Mutating a nanobody against an IrrE N-terminal-like domain

The starting design is a 114-residue nanobody modelled against an IrrE N-terminal-like domain-containing protein from Candidatus Synechococcus spongiarum. Every structure and effect described here is a computed prediction, and none is measured.

Target sequence: MPLATPWQHGYALARSLRHALSYGDSRFDFTAPGQPALHYWETAMPSSRMEGLVSAGGPACAITSQRRETAKRFVLARALGDYIGRSDAGLGILTSMDTARQARSRAFAAELLAPAESLRPRLADQGVNVHDLGQEFDVSTQLINHQITNHGLPQPYSSSAHG

Starting nanobody: QVQLVESGGGLVQVGGSLRLSCVVSGSIPPNSWMGWYRQAPGKRREMVADINSGGSPRYAGSVKGRFTISRDNAKKTSYLQMNNVKPEDTGVYYCRLTGKGSYWGQGTQVTVSS

Predicted complex (target, then binder):
Amino acid sequence: MPLATPWQHGYALARSLRHALSYGDSRFDFTAPGQPALHYWETAMPSSRMEGLVSAGGPACAITSQRRETAKRFVLARALGDYIGRSDAGLGILTSMDTARQARSRAFAAELLAPAESLRPRLADQGVNVHDLGQEFDVSTQLINHQITNHGLPQPYSSSAHG
Amino acid sequence: QVQLVESGGGLVQVGGSLRLSCVVSGSIPPNSWMGWYRQAPGKRREMVADINSGGSPRYAGSVKGRFTISRDNAKKTSYLQMNNVKPEDTGVYYCRLTGKGSYWGQGTQVTVSS
Repeated sequence: MPLATPWQHGYALARSLRHALSYGDSRFDFTAPGQPALHYWETAMPSSRMEGLVSAGGPACAITSQRRETAKRFVLARALGDYIGRSDAGLGILTSMDTARQARSRAFAAELLAPAESLRPRLADQGVNVHDLGQEFDVSTQLINHQITNHGLPQPYSSSAHG
Repeated sequence: QVQLVESGGGLVQVGGSLRLSCVVSGSIPPNSWMGWYRQAPGKRREMVADINSGGSPRYAGSVKGRFTISRDNAKKTSYLQMNNVKPEDTGVYYCRLTGKGSYWGQGTQVTVSS
């Protein structure tokens, strides 16, 4: 078994997908032509710990709670990762729990939306901070910070205007 | 080699309009984003707008409703239509292409005068 951890499996899958779709350093676009669509619906979830549902088979579909655009993108990316990386045909349940499956989908989503090797040169740019990168990739600053930590990326240039 | 050349900058009165253009030399990847950033003296370079290859735009909140980004894939060109400009829109405007790599233009100055 070559992959030891759920995080590494998630990263590898995200990198493979980005490569197959020729994304390079571009922000991931769920609506881009020529790739499978992820259909989704926003609805309230039965529990605050349930963040989304992913279709059992057929076209990739997800249901997620109503959220800010960055949070929605993260759950949709998790849904995509769970759909393509799963070993069974059951419904995918996305939760806030610390299980191997949830860790894999979170790592996949982080790397799909804000790939470490795209962030690295941007973090070296003069005057770039975490908020700028969150805007650039349309993700939360929390996701950017997690990528910096988890991949050992350079700390961003700080300005007093951002604190 | 990919190069980006901005044009259309200049002096514009408050409330006026200006159109910026960015021409790309070289190949443009199919999943590319063309964007516009701006930098005022003493401030960070900030995103203004970007647009994917399919024509779906995104805007910074400070310019939404006033600026319009478009792209012409056949001409390898993006356009930023700046309407109802304000003094805070003053700065150097840079175009950017992301795809297989990230490329920046040299910048074009926009100055909004009262």

Numbering runs sequentially along each chain, with no antibody scheme. The nanobody sits across a target loop, Ser22 to Asp29, and a helical patch bearing Arg122, Asp132, Gln135 and Glu136. Its three binding loops, CDR1 to CDR3, all touch the target loop. From its framework, Arg44 forms a salt bridge with target Asp132, and Met47 rests against target Gln135. This design is the current lead, meaning the best so far, on which each step builds.

The first step mutates Asn31 to Arg and Trp33 to Arg, both in CDR1. The predicted consequence for complex formation is a large loss. In the lead, Asn31 hydrogen bonds to target Leu21 and Ser26 and lies against Tyr23, while Trp33 covers target Ser26, Arg27 and Asp29. The variant has no reliable bound position, so neither arginine can be judged separately.

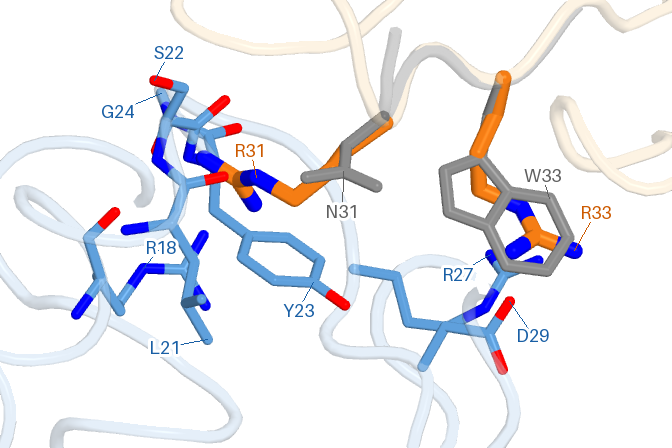
Asn31 to Arg and Trp33 to Arg laid onto the lead's pose near target Leu21, Tyr23, Arg27 and Asp29, with old side chains gray, new ones orange and target residues blue. Here and below, any dashes link polar atoms that lie close in one sampled model; the text counts only contacts that most of the models share.

Next come Arg58 to Gln in CDR2 and Arg96 to Tyr in CDR3. This is predicted to be a far worse binder. Arg58 normally hydrogen bonds to the backbone of target Gln135 and Glu136, and Arg96 forms a salt bridge with Glu136. Both sit near target arginines, but any relief from repulsion seems outweighed, as no convincing complex emerges.

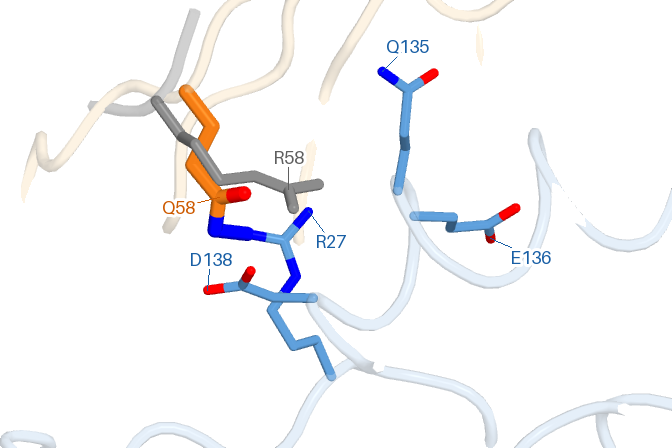
Arg58 to Gln beside target Arg27, Gln135, Glu136 and Asp138.

The third step changes CDR3, with Gly99 to Asp and Ser102 to Tyr. The predicted outcome is a decline in binding. Tyr102 reaches target Arg122 and hydrogen bonds to Glu136, and binder Gly101 gains a bond to target Asp25. However, position 99 loses its backbone bond to target Ser26, and binder Arg58 loses its bond to Glu136. Placing an acid beside target Asp25 may also carry a cost.

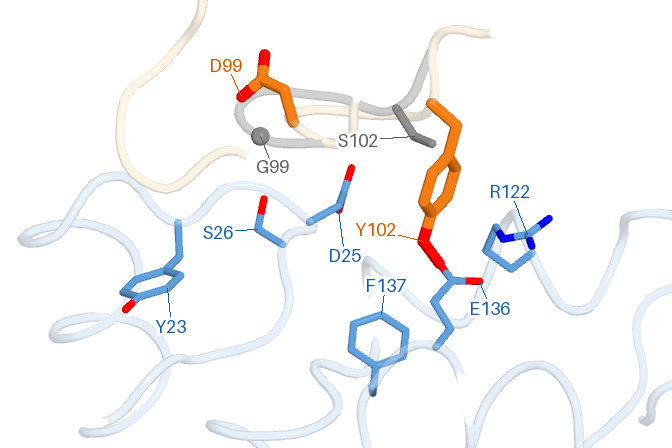
Gly99 to Asp and Ser102 to Tyr near target Asp25, Ser26, Arg122 and Glu136.

Trp33 to Arg together with Arg58 to Phe leaves the modelled hold on the target about as it was. Arg33 trades the tryptophan's bond to the target Arg27 backbone for a salt bridge with Asp29, though it sits near Arg27's like charge. Phe58 gives up the arginine's hydrogen bonds but lies against target Arg27 and Asp138, and framework Tyr37 gains a bond to target Glu136. Gains and losses appear to cancel, and the lead stays.

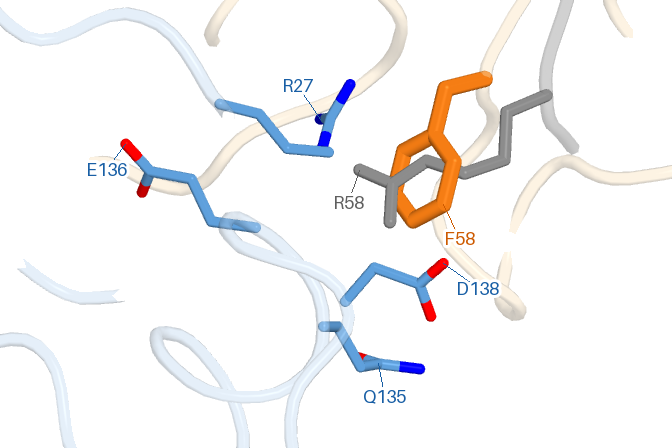
Arg58 to Phe among target Arg27, Gln135, Glu136 and Asp138.

With Arg58 to Phe and Gly99 to Pro, the nanobody is predicted to bind far less avidly. The model cannot place it with confidence. Since Phe58 was tolerated in the previous pairing, suspicion falls on proline, which stiffens the backbone and lacks an amide hydrogen where Gly99 bonds to target Asp25 and Ser26. Phe58 could, however, depend on Arg33.

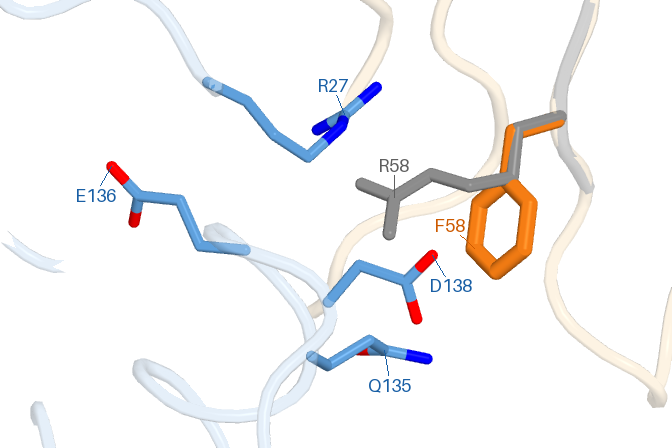
Arg58 to Phe laid onto the lead's pose near target Arg27, Gln135, Glu136 and Asp138.

The variant carrying Asn31 to Gly and Arg58 to His is predicted to underperform the current lead by a wide margin. Its docking is uncertain. Glycine removes the side chain that meets target Leu21 and Tyr23, and histidine may be too short for the bonds to the Gln135 and Glu136 backbone.

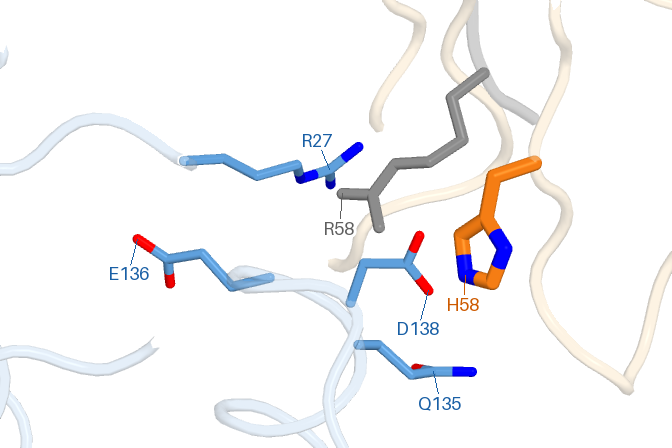
Arg58 to His near target Arg27, Gln135, Glu136 and Asp138.

Step seven mutates Ser32 to Gly in CDR1 and Ser102 to Ile in CDR3. The computed effect on complex formation is a large loss, with no dependable pose. The serines only graze target Ser26 and Asp25, respectively, so their contacts do not explain this. Altered loop shape is one possibility.

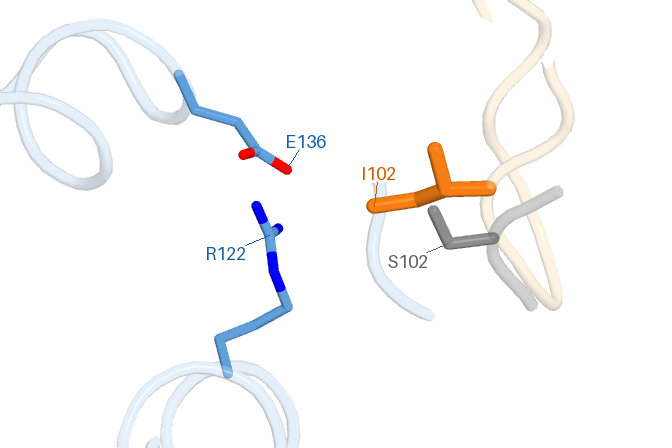
Ser102 to Ile near target Arg122 and Glu136.

Asp50 to Ser in CDR2, paired with Gly99 to Ser, is expected to make a much worse binder. No clear binding mode is found. Serine cannot replace the salt bridge from Asp50 to target Arg27, and even a small side chain at 99 may disturb the close backbone approach to the target loop.

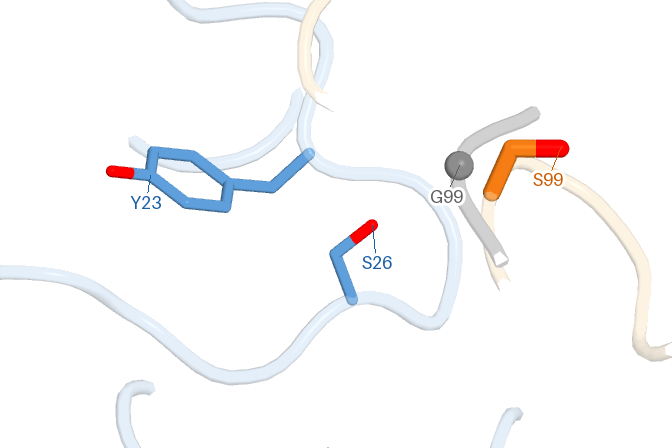
Gly99 to Ser beside target Tyr23 and Ser26.

CDR3 then receives Gly99 to Arg and Gly101 to Arg. The expected outcome is a steep decline in binding. Both glycines lie by target Asp25, so positive charge might seem suitable, yet the complex cannot be modelled reliably. The bulk, or the loss of glycine's backbone freedom, may outweigh any attraction.

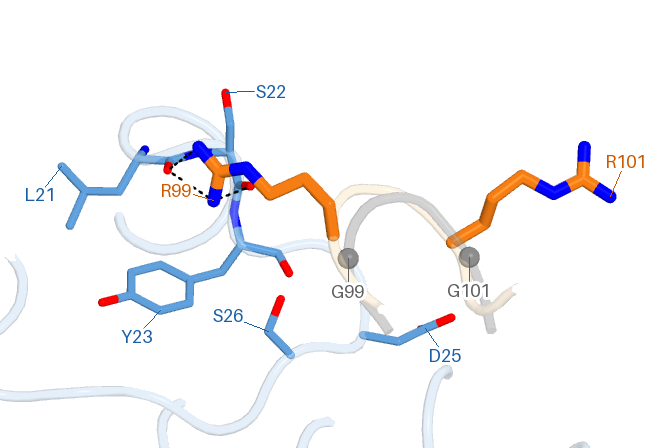
Gly99 to Arg and Gly101 to Arg near target Tyr23, Asp25 and Ser26.

Gly99 to Thr with Ser102 to Lys leaves the predicted hold looser than the current lead's. Lys102 finds a salt bridge with target Asp125, but Thr99 loses the glycine's backbone bonds and only brushes target Gly24, Asp25 and Ser26. The new charge pair apparently cannot make up for them.

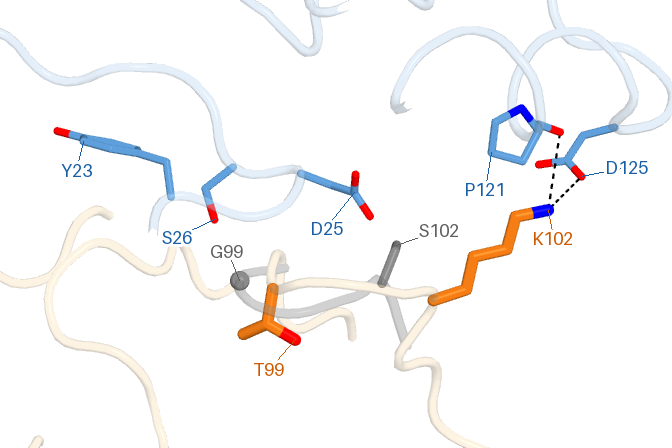
Gly99 to Thr and Ser102 to Lys near target Asp25, Ser26 and Asp125.

With Arg96 to Tyr alone, the nanobody is expected to bind much less avidly. It again lacks a trustworthy pose, so this mutation could by itself account for the second step. The likely reason is the lost salt bridge to target Glu136, although the ring may also fit poorly.

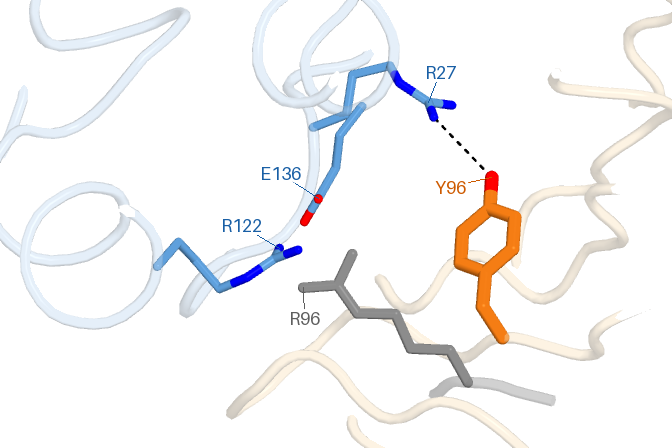
Arg96 to Tyr among target Arg27, Arg122 and Glu136.

The Asn31 to Arg and Arg58 to Tyr variant falls far short of the current lead in predicted binding. The mutations alter the hydrogen bonding to target Leu21 on one side of the site and to Gln135 and Glu136 on the other. With no credible complex to inspect, their shares cannot be separated.

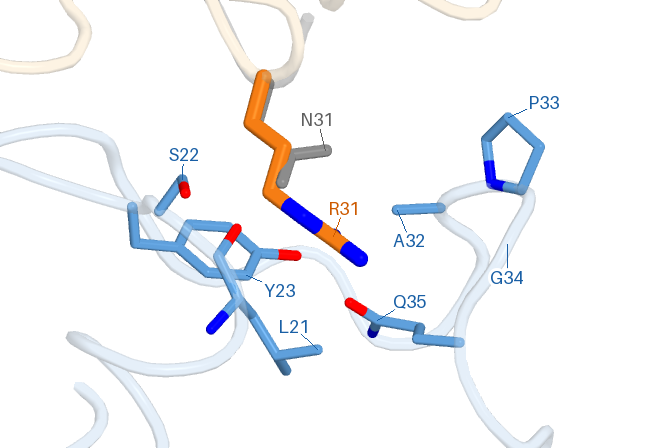
Asn31 to Arg laid onto the lead's pose near target Leu21, Tyr23, Pro33 and Gln35.

Step thirteen mutates Asn31 to Leu and Arg96 to Lys. The predicted consequence for complex formation is a large loss, and the pose is unresolved. Leucine's side chain cannot hydrogen bond to target Leu21. Lysine keeps the charge that faces target Glu136, though with a different shape, and either change could contribute.

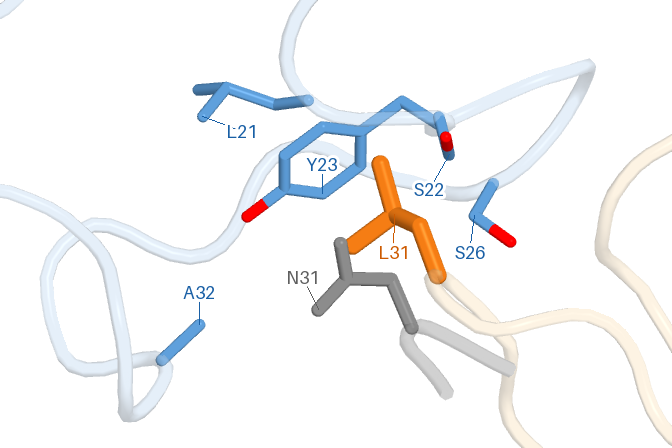
Asn31 to Leu laid onto the lead's pose near target Leu21, Tyr23 and Ser26.

Asn31 to Gly, now alone, is computed to give a far worse binder. The nanobody finds no definite position on the target. This suggests that the side chain at 31 matters, whether by engaging target Leu21 and Tyr23 or by steadying CDR1.

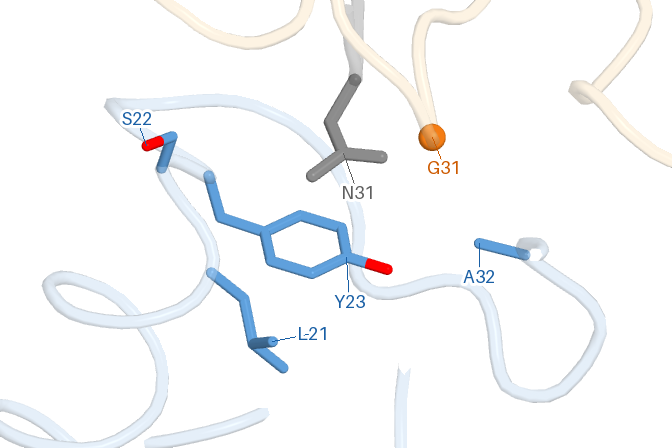
Asn31 to Gly beside target Leu21, Ser22, Tyr23 and Ala32.

CDR3 next receives Lys100 to Tyr and Ser102 to Asn. The predicted outcome is an improvement in binding. Lys100 had no lasting contact, whereas the tyrosine lies against target Ser22. Asn102 only skims target Asp25, Arg122 and Glu136. Binder Trp33 loses its contact with target Asp29, and binder Arg58 its bond to Glu136. The ring's added packing is a plausible source of the gain, though it is not tested alone. Both mutations enter the current lead.

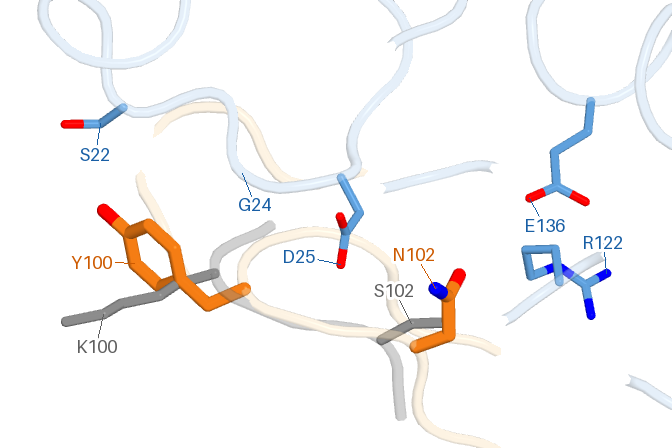
Lys100 to Tyr and Ser102 to Asn near target Ser22, Gly24, Asp25 and Glu136.

On this lead, Asn31 to Arg with Arg96 to Lys makes the modelled hold tighter. Arg31 keeps the asparagine's contacts, adds packing against target Ser22, and reaches out to hydrogen bond with Gln35 and the Pro33 backbone. Lys96 preserves the salt bridge to target Glu136, still near Arg122. Each mutation appeared earlier in variants predicted to be far worse, so the partner mutation or the altered CDR3 seems to matter. Both are carried forward.

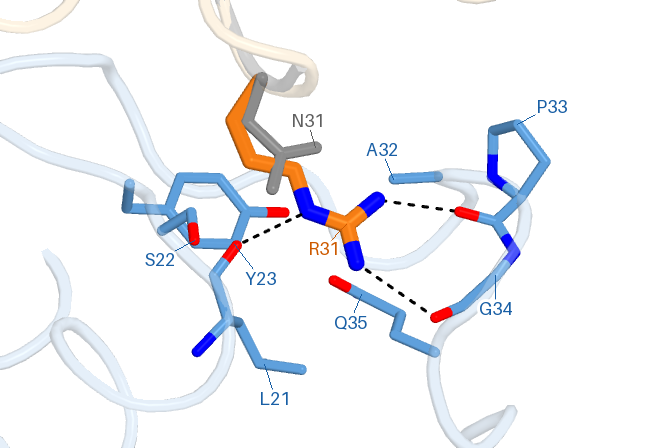
Asn31 to Arg near target Leu21, Ser22, Tyr23, Pro33 and Gln35.

With Trp33 to Phe and, in CDR3, Thr98 to Ala, the nanobody is predicted to bind less avidly. Phe33 still covers target Ser26 and Arg27 but has no ring nitrogen to bond with the Arg27 backbone. Ala98 keeps its backbone bond to target Ser26 while losing threonine's packing on Asp25. Either loss could be responsible.

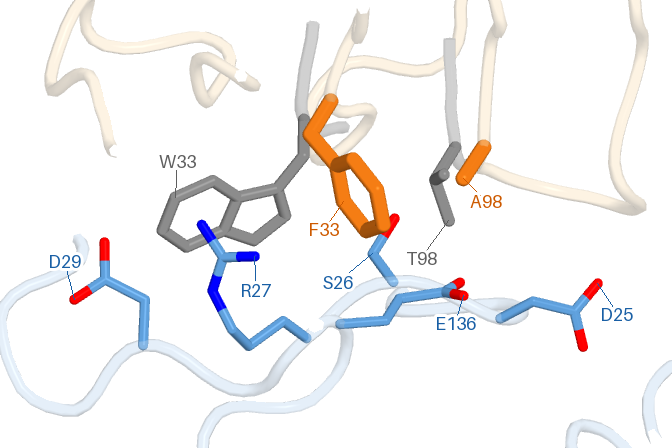
Trp33 to Phe and Thr98 to Ala near target Asp25, Ser26, Arg27 and Asp29.

The Trp33 to Asp variant is predicted to outperform the current lead in binding. Asp33 no longer packs against target Arg27, but it still touches Ser26 and hydrogen bonds to the Arg27 backbone. Binder Arg31 and Thr98 lose their backbone bonds to target Ser26, so the contacts do not readily explain the gain. Negative charge near Arg27 may help, although Asp33 forms no salt bridge. The mutation is kept.

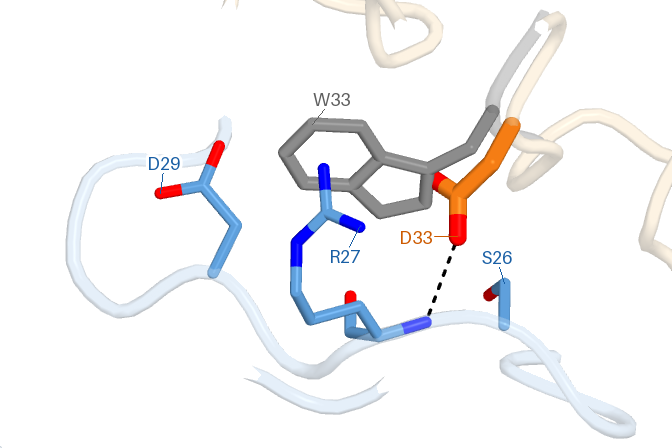
Trp33 to Asp beside target Ser26, Arg27 and Asp29.

This last lead is the best design overall, with a confidently modelled interface and far better predicted binding than the start. It carries Asn31 to Arg, Trp33 to Asp, Arg96 to Lys, Lys100 to Tyr and Ser102 to Asn.

Final nanobody: QVQLVESGGGLVQVGGSLRLSCVVSGSIPPRSDMGWYRQAPGKRREMVADINSGGSPRYAGSVKGRFTISRDNAKKTSYLQMNNVKPEDTGVYYCKLTGYGNYWGQGTQVTVSS

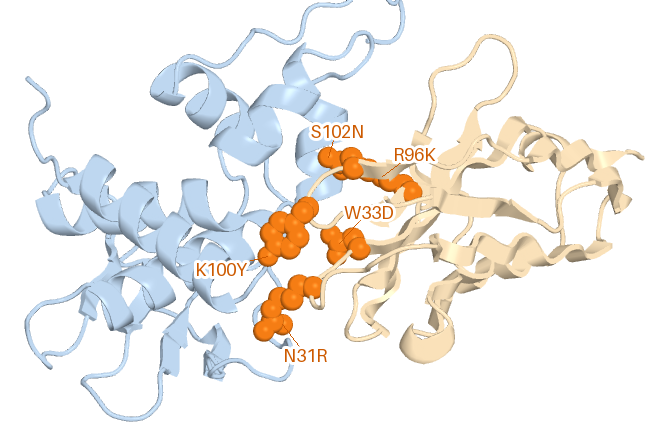
The whole final complex, with the target pale blue, the binder pale orange and side chains that differ from the start as orange spheres.

Against this target, the predictions favor a binder that follows the Ser22 to Asp29 loop closely and pairs with the charges around it. In CDR1, they favor a hydrogen-bonding side chain at 31, with arginine reaching target Gln35 in the final setting. At 33 they favor a polar group, and a large ring is unnecessary. In CDR3, they favor a positive charge at 96 for target Glu136, glycines at 99 and 101 against Asp25, and Thr98 packed beside them. Tyr100, which finally rests on target Gly24, is favored together with Asn102.

The final model also retains binder Asp50 and Arg58 against target Arg27, Asn52 bonded to target Asp29, and framework Arg44 and Met47 on target Asp132 and Gln135, though none is tested alone. The clearest things to avoid are glycine at 31 and tyrosine at 96. Every variant replacing Gly99 is also predicted to bind worse, although each carries a second mutation.